A tryptophan on a beta strand, with hydrophobic and charged side chains nearby, marks this site on Primosomal replication protein N. The binder is an antibody Fv. All structures and binding effects here are computed, and none has been tested by experiment.

Target: MNQRNHFLVEGHLLITDTVRHTPAGIAMIEGWIIHQSEQGEAGLQRKIDCEMPFVALGEICEKLLKTPSKQNIKCKGFLAARSSKYRQSMVLHITAFEYLN

Starting design: VH: DVQLQESGPSLVKPSQTLSLTCSVTGDFIGLNSWSWIRKFPGNRLEYMGFVKYDGLTYYNPSLKSRISITRDTSKNQYYLDLNSVTTEDTATYYCANGHFGYWGQGTLVTVSA VL: DIVLTQSPATLSVTPGNSVSLSCRASQSVDVHLHWYQQKSHESPRLLIKYDWIRLSGIPSRFSGSGSGTDFTLSINSVETEDFGMYFCQQVYNYSGTFGGGTKLEIK

This is the structural model for those sequences.
Amino acid sequence: MNQRNHFLVEGHLLITDTVRHTPAGIAMIEGWIIHQSEQGEAGLQRKIDCEMPFVALGEICEKLLKTPSKQNIKCKGFLAARSSKYRQSMVLHITAFEYLN
Amino acid sequence: DVQLQESGPSLVKPSQTLSLTCSVTGDFIGLNSWSWIRKFPGNRLEYMGFVKYDGLTYYNPSLKSRISITRDTSKNQYYLDLNSVTTEDTATYYCANGHFGYWGQGTLVTVSA
Amino acid sequence: DIVLTQSPATLSVTPGNSVSLSCRASQSVDVHLHWYQQKSHESPRLLIKYDWIRLSGIPSRFSGSGSGTDFTLSINSVETEDFGMYFCQQVYNYSGTFGGGTKLEIK
């Protein structure tokens, strides 16, 4: 069974840590997508202001490293736990993005 | 709410080891990074180092041979050990989380004969 | 080693006026700069993280700007509670270097 796990979020790019490598030698970065929006929920409009933690690996990591800080981007990916031990601590794995403007 | 509290001696003799504990409530230290910072007389701040959630440590090169930062996730505490102190290590010592949004109240440690 | 130079060392201002505090890095730190306020006998308080992101609970009269090597903390219409020390910190690398501080005092 393979359950769906797809996320789409827009915001300003902030890479917080320098590039690292997995044990397999794959490039990896971490950061936040700084998100602001207005959303309809329960018949009300609510202002959303949040910082979405992300990781990016491999080719996407390399493309994000070339992206200017604060660039507004549209991100696609999936949510995963930061570790198998602490499964309630979630992060967005960015698998694709494009510039907004 | 995350709260950090430093504890340890307020007076240490030269050549001894300065040992401090940071007790953390409202967060699990196994998931974040945890730092030590000190403030010297004269308002100079020095970043001492961190321990990360995966056990990775960093130590300021000026302190590298003298400093150790460790943690005990079962007690939700992390520790500073600074060896071979001199009067120049007299400072207020702070613990802080890795994003620096939460700080302890600070503890003054005086190094004096 | 990344060196942060804050200027001026002391800034005297009449409440109600606006001020700008400078932090200059010896090499580019991109946007990886934090601003703190520290009042006497208190811990540092993070005001602005990563150059432009104001923390929750920080008054909107505080704002950060800049990138690379030149950074500015702006305080519009200074209030009496704003007097104290202000520090910048680079978080571009693990050294986490702090600037020497600016004292904001009443004129």
């Amino acid at each position: 069974m393979n359950q769906r796990n797809h996320f789409l979020v827009e915001g300003h790019l902030l890479i917080t840590d320098t590039v690292r490598h997995t044990p397999a030698g794959i490039a990896m970065i971490e950061g936040w997508i700084i998100h602001q929006s207005e959303q309809g929920e329960a018949g009300l409009q609510r202002k959303i202001d949040c910082e979405m933690p992300f990781v990016a690996l491999g080719e996407i990591c390399e493309k994000l490293l070339k992206t200017p800080s604060k660039q507004n981007i549209k991100c696609k990916g999936f949510l995963a736990a930061r570790s198998s031990k602490y499964r309630q601590s979630m992060v967005l794995h960015i698998t694709a993005f494009e510039y907004l403007n | 709410d995350v709260q950090l509290q430093e504890s340890g001696p307020s007076l240490v003799k030269p050549s001894q080891t300065l040992s401090l504990t940071c007790s953390v409530t409202g967060d699990f230290i196994g998931l974040n990074s945890w730092s030590w910072i000190r403030k010297f007389p004269g308002n100079r701040l020095e970043y001492m180092g961190f321990v990360k959630y995966d056990g990775l440590t960093y130590y300021n090169p000026s302190l590298k041979s003298r400093i150790s930062i460790t943690r005990d996730t079962s007690k939700n505490q992390y520790y500073l050990d600074l060896n071979s102190v001199t009067t120049e290590d007299t400072a207020t010592y702070y613990c802080a989380n890795g994003h620096f949004g939460y700080w302890g109240q600070g503890t003054l440690v005086t190094v004096s004969a | 080693d990344i060196v942060l130079t804050q200027s001026p060392a002391t800034l005297s201002v009449t409440p109600g006026n606006s001020v700008s505090l400078s932090c200059r890095a010896s090499q580019s730190v991109d946007v990886h700069l934090h601003w703190y306020q520290q009042k006497s006998h208190e811990s540092p308080r993070l005001l602005i993280k990563y150059d432009w992101i104001r923390l929750s609970g920080i008054p909107s009269r505080f704002s950060g700007s800049g990138s690379g090597t030149d950074f500015t903390l702006s305080i519009n219409s200074v209030e009496t509670e704003d007097f104290g020390m202000y520090f910048c910190q680079q978080v571009y690398n693990y050294s986490g270097t702090f600037g020497g501080g600016t004292k904001l005092e009443i004129k």

Heavy and light chain residues carry the prefixes H: and L:, and unprefixed residues belong to the target. Numbering runs sequentially along each chain. The starting design is the first running best.

What happens with K to D at position H:52 and Y to H at position L:50? H:K52, in CDR-H2, forms a salt bridge with D17 near the like-charged R20. L:Y50, in CDR-L2, lies against L14, T16 and W32.

Prediction: The variant ranks far worse and cannot be placed reliably on the target. Aspartate may repel D17, and histidine may cover less surface, but their effects cannot be separated.

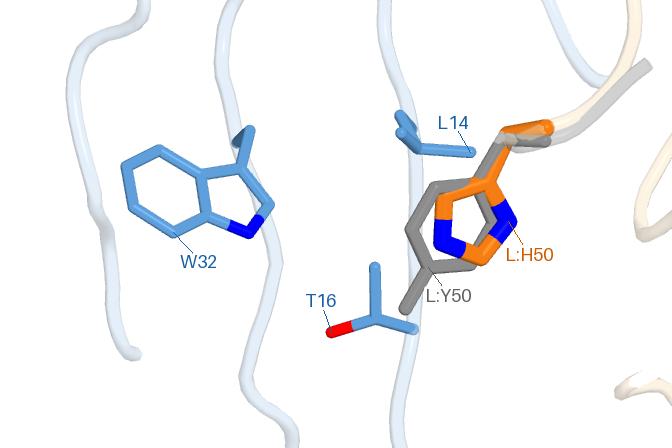
Y to H at position L:50 beside L14, T16 and W32, with the old side chain gray, the new one orange and target residues blue. Throughout, dashed lines are the polar contacts of just the one model drawn; only those that persist from model to model count as bonds in the text.

What does Y to N at position L:50 do, replacing the ring that touches L14, T16 and W32?

Prediction: It is expected to hurt. Asparagine reaches only L14, L:H32 loses its hydrogen bond to the I15 backbone, and L:K49 leaves W32. New contacts, H:Y53 with R20 and L:V31 with K70, apparently cannot make up for the ring's broad coverage.

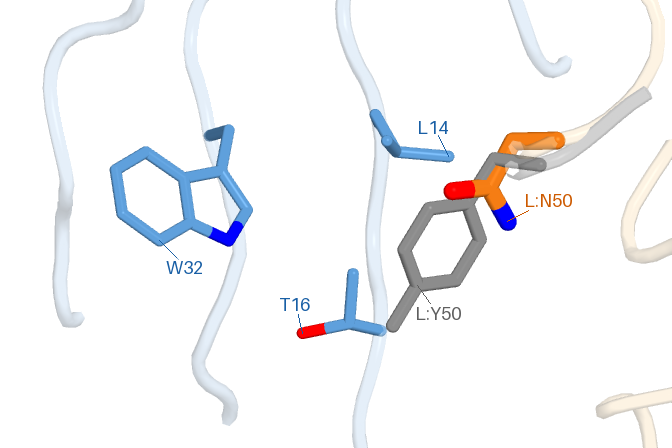
Y to N at position L:50, with L14, T16 and W32.

How does K to I at position H:52 fare, given that the lysine pairs with D17 close to R20?

Prediction: This variant is predicted to bind worse. Isoleucine makes no lasting target contact, suggesting that the salt bridge outweighs any repulsion from R20.

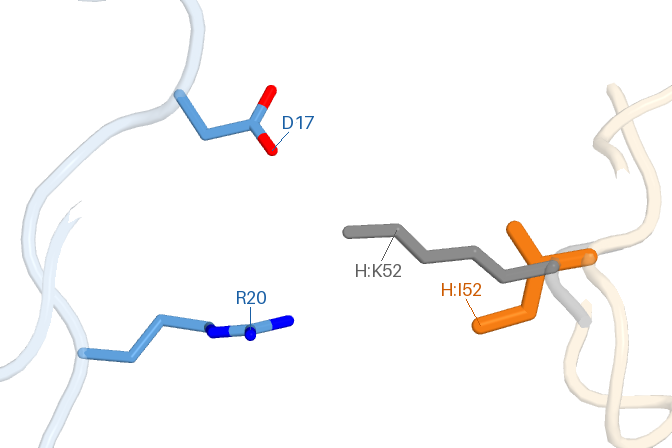
K to I at position H:52, with D17 and R20.

What about Y to L at position L:50, where tyrosine meets L14, T16 and W32?

Prediction: It ranks far worse, with no dependable bound model. Hydrophobicity alone seems a poor substitute for tyrosine's long, flat side chain.

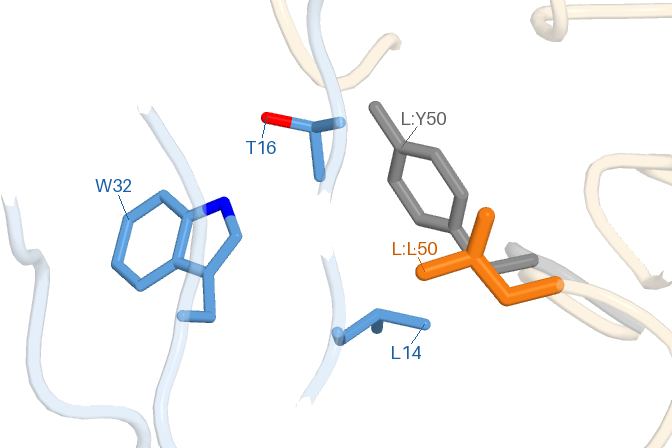
Y to L at position L:50, with L14, T16 and W32.

What follows from F to S at position H:28, a CDR-H1 residue resting against Y86?

Prediction: The mutation is predicted to boost binding and joins the running best. Serine still touches Y86, and H:Y53 gains contact with E30. A smaller residue may let the heavy chain loops settle differently.

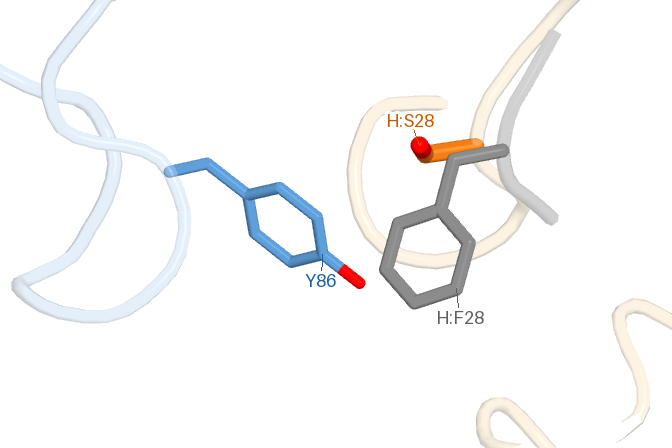
F to S at position H:28, next to Y86.

What is the effect of I to F at position L:53, where CDR-L2 meets I34?

Prediction: It is expected to hurt badly, and the binder's placement becomes uncertain. The ring may be too bulky for the space beside I34.

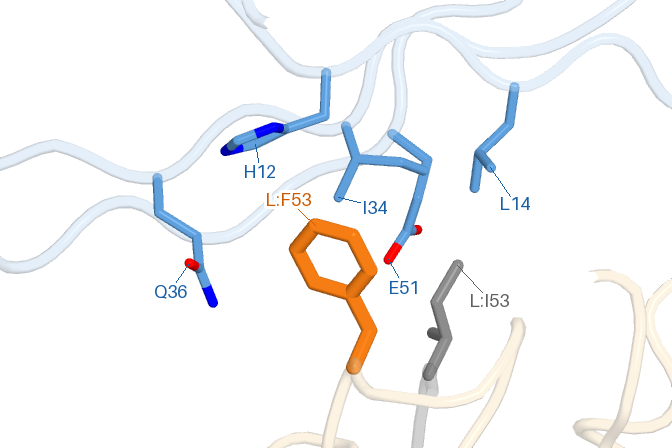
I to F at position L:53, with H12, L14, I34, Q36 and E51.

How does S to Y at position H:28 compare, with serine currently touching Y86?

Prediction: It ranks worse than the running best. Tyrosine also touches Y86, so the contacts do not explain the difference, though its bulk may be awkward here.

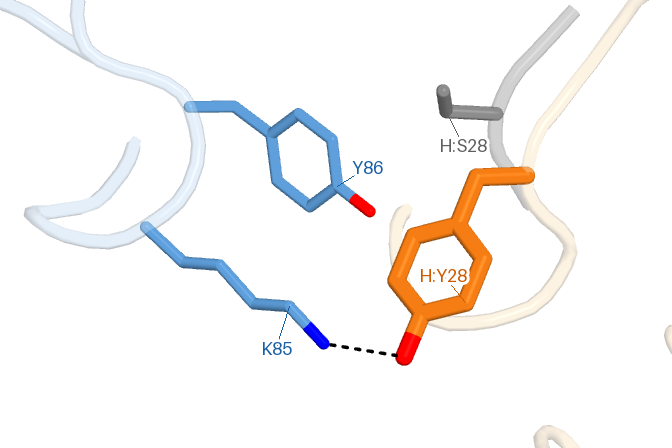
S to Y at position H:28, with K85 and Y86.

What comes of V to G at position L:31 with D to E at position L:51? L:V31, in CDR-L1, rests on S69 and K70, while L:D51, in CDR-L2, forms a salt bridge with K70.

Prediction: The pair is predicted to diminish binding sharply, and no reliable complex emerges. Glycine removes a side chain and the longer glutamate may misplace the charge, so either could be responsible.

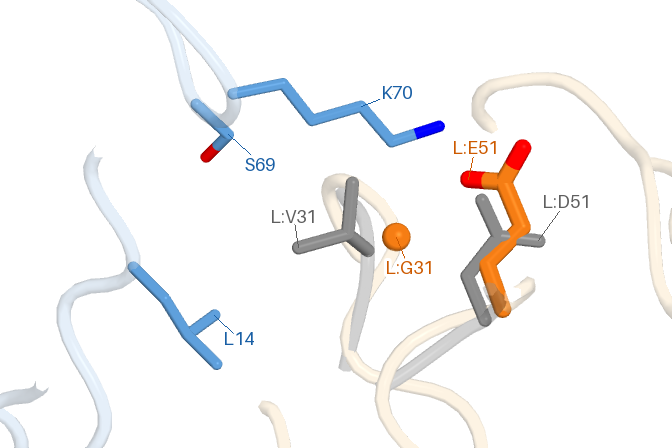
V to G at position L:31 and D to E at position L:51, laid onto the earlier design's pose beside L14, S69 and K70.

What about N to H at position H:32, in CDR-H1, with F to Y at position H:100, in CDR-H3? Neither original residue touches the target consistently.

Prediction: Together they are expected to help, and both enter the running best. Neither new residue makes steady contact either. L:H32 gains T16, while L:K49 and L:Y50 lose W32. Any benefit is probably indirect, perhaps through loop shape, and cannot be assigned to one mutation.

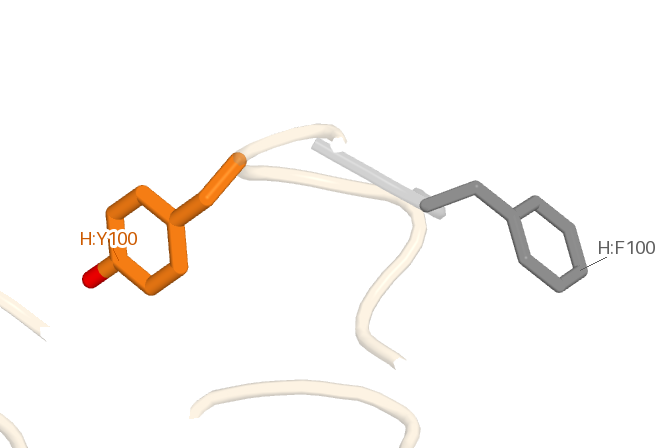
F to Y at position H:100, with the old binder laid onto the new pose and no target residue near enough to draw.

How do Y to R at position H:53 and V to E at position L:31 fare? H:Y53, in CDR-H2, hydrogen bonds to E30 and lies against it and R82. L:V31 touches S69 and K70.

Prediction: The variant ranks far worse. Arginine forms a salt bridge with E30 but sits against the positive R82, and glutamate touches L14, S69 and K70. H:K52 loses a salt bridge with E30, L:D30 its hydrogen bond to S69, and L:H32 its contact with T16. The new charges may unsettle neighboring interactions.

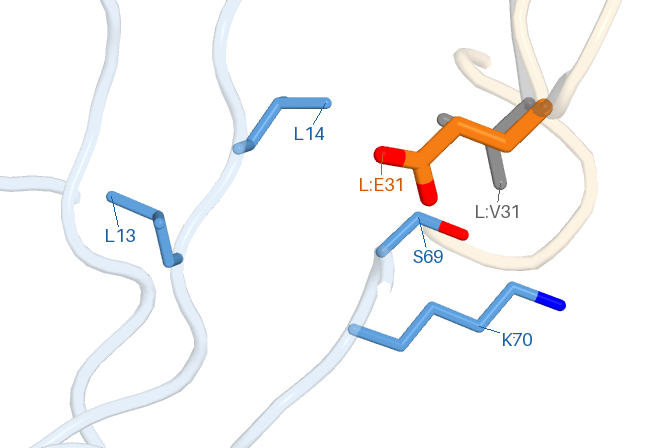
V to E at position L:31, with L13, L14, S69 and K70.

What results from L to I at position H:56 with W to V at position L:52? H:L56, in CDR-H2, only grazes R20, while L:W52, in CDR-L2, lies across I34 and K70.

Prediction: This variant is predicted to bind much worse. Isoleucine has no stable contact, valine just brushes K70, and L:V31 loses K70. Losing the broad indole is the likelier cause, although it is not tested alone.

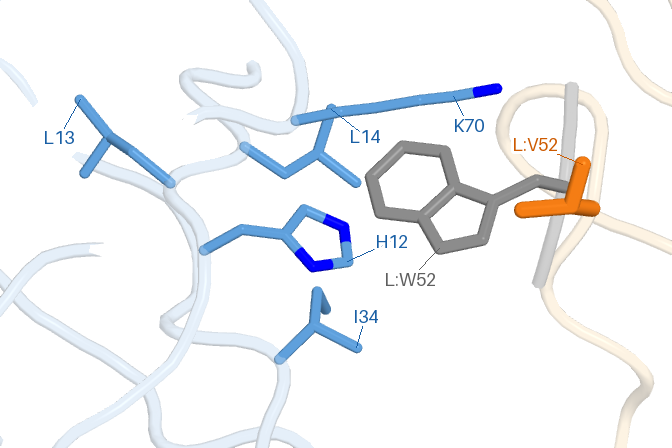
W to V at position L:52, with H12, L13, L14, I34 and K70.

What if L to G at position H:31 accompanies Y to L at position L:50? H:L31, in CDR-H1, leans on Y86, and L:Y50 now covers L14 and T16.

Prediction: The combination is expected to hurt greatly and yields no trustworthy placement. Leucine at L:50 already ranked far worse alone, so glycine's share is unknown.

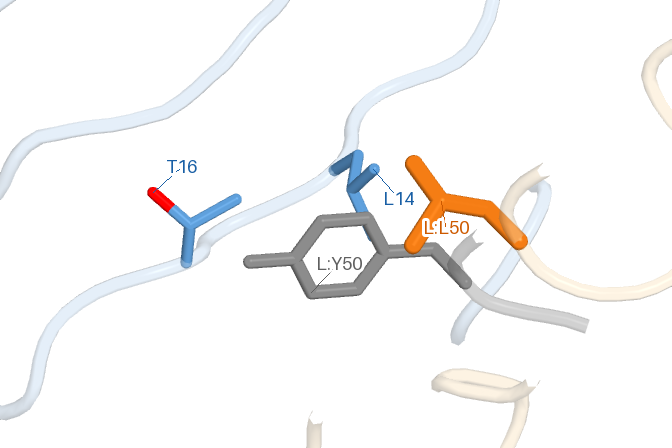
Y to L at position L:50, with L14 and T16.

What happens with S to F at position H:28 and Y to H at position L:94? H:S28 now touches and hydrogen bonds to Y86, while L:Y94, in CDR-L3, has no regular target partner.

Prediction: The variant ranks about the same, so the running best stays. Neither new residue holds a contact. H:H99 gains a hydrogen bond to E51 and H:T73 loses one to K85, changes that may offset each other. Serine's earlier advantage may depend on its surroundings.

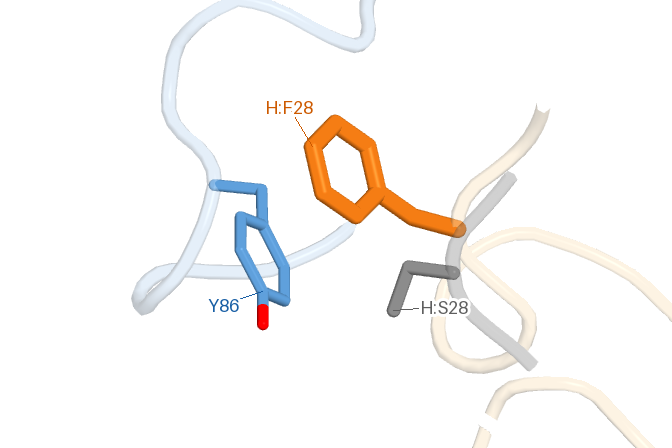
S to F at position H:28, next to Y86.

What does H to Y at position H:99 do, where CDR-H3 rests against W32?

Prediction: It is predicted to boost binding and is carried forward. Tyrosine keeps the W32 contact and also touches and hydrogen bonds to E51. Its ring and hydroxyl likely suit this pairing of aromatic and acidic residues, even though H:K52 now sits close to R20.

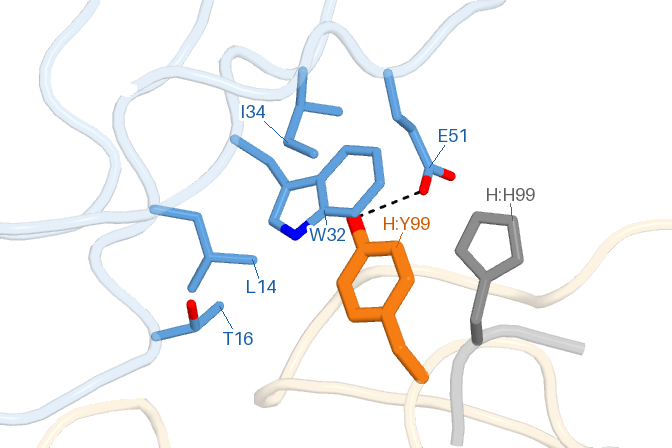
H to Y at position H:99, with L14, T16, W32, I34 and E51.

How does Y to L at position L:50 fare in this running best, where tyrosine covers L14 and T16?

Prediction: It ranks far worse. Leucine retains only L14, while L:H32 loses T16 and L:W52 loses I34. The tyrosine appears both to span the strand and to help position its neighbors.

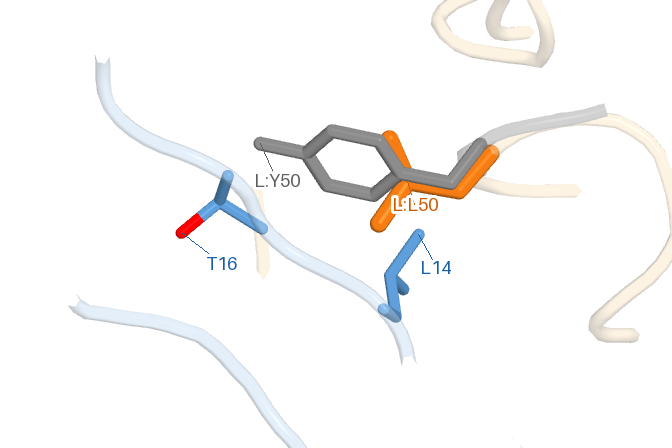
Y to L at position L:50, beside L14 and T16.

What about K to H at position L:49, a framework residue that forms a salt bridge with E51?

Prediction: The mutation is predicted to diminish binding greatly. Histidine and L:Y50 both reach W32, but the salt bridge disappears, H:Y99 no longer lies against E51, and L:V31 loses K70. A shorter, mostly neutral side chain probably cannot replace lysine opposite this acid.

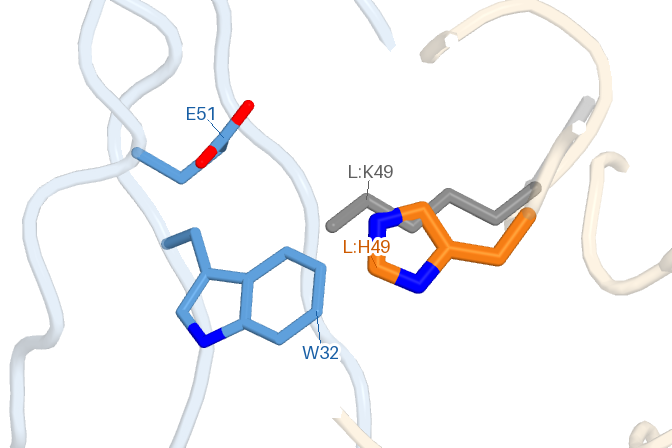
K to H at position L:49, with W32 and E51.

The overall best design carries F to S at position H:28, N to H at position H:32, H to Y at position H:99 and F to Y at position H:100. It ranks far better than the start, and its interface is modeled with confidence.

Final design: VH: DVQLQESGPSLVKPSQTLSLTCSVTGDSIGLHSWSWIRKFPGNRLEYMGFVKYDGLTYYNPSLKSRISITRDTSKNQYYLDLNSVTTEDTATYYCANGYYGYWGQGTLVTVSA VL: DIVLTQSPATLSVTPGNSVSLSCRASQSVDVHLHWYQQKSHESPRLLIKYDWIRLSGIPSRFSGSGSGTDFTLSINSVETEDFGMYFCQQVYNYSGTFGGGTKLEIK

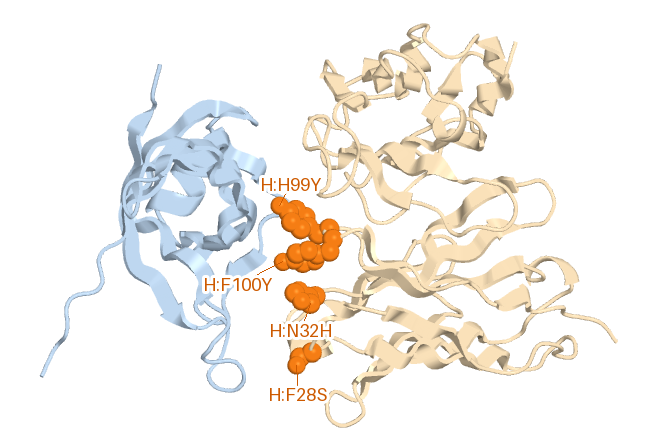
The whole final complex, with the target pale blue, the binder pale orange and side chains that differ from the start as orange spheres.

Against this target, the predictions favor a CDR-L2 that closely covers the hydrophobic strand surface: tyrosine at L:50 over L14 and T16, a broad aromatic at L:52 over I34 and K70, and a compact aliphatic residue at L:53 against I34. Around it they favor complementary charges, with L:K49 facing E51 and H:K52 facing D17 and E30. The modeled interface also pairs L:D51 with K70 and H:D54 with R20, and sets L:V31 against S69 and K70 and H:L31 against Y86, though none of these is tested alone.

In the heavy chain, the predictions also favor tyrosine at H:99 to reach both W32 and E51, H:H32 together with H:Y100 and, less firmly, a small residue at H:28. They argue against shrinking L:Y50, enlarging L:I53 or removing either lysine's charge. On the evidence of paired mutations, they also disfavor trimming L:W52 and adding charges at H:53 and L:31.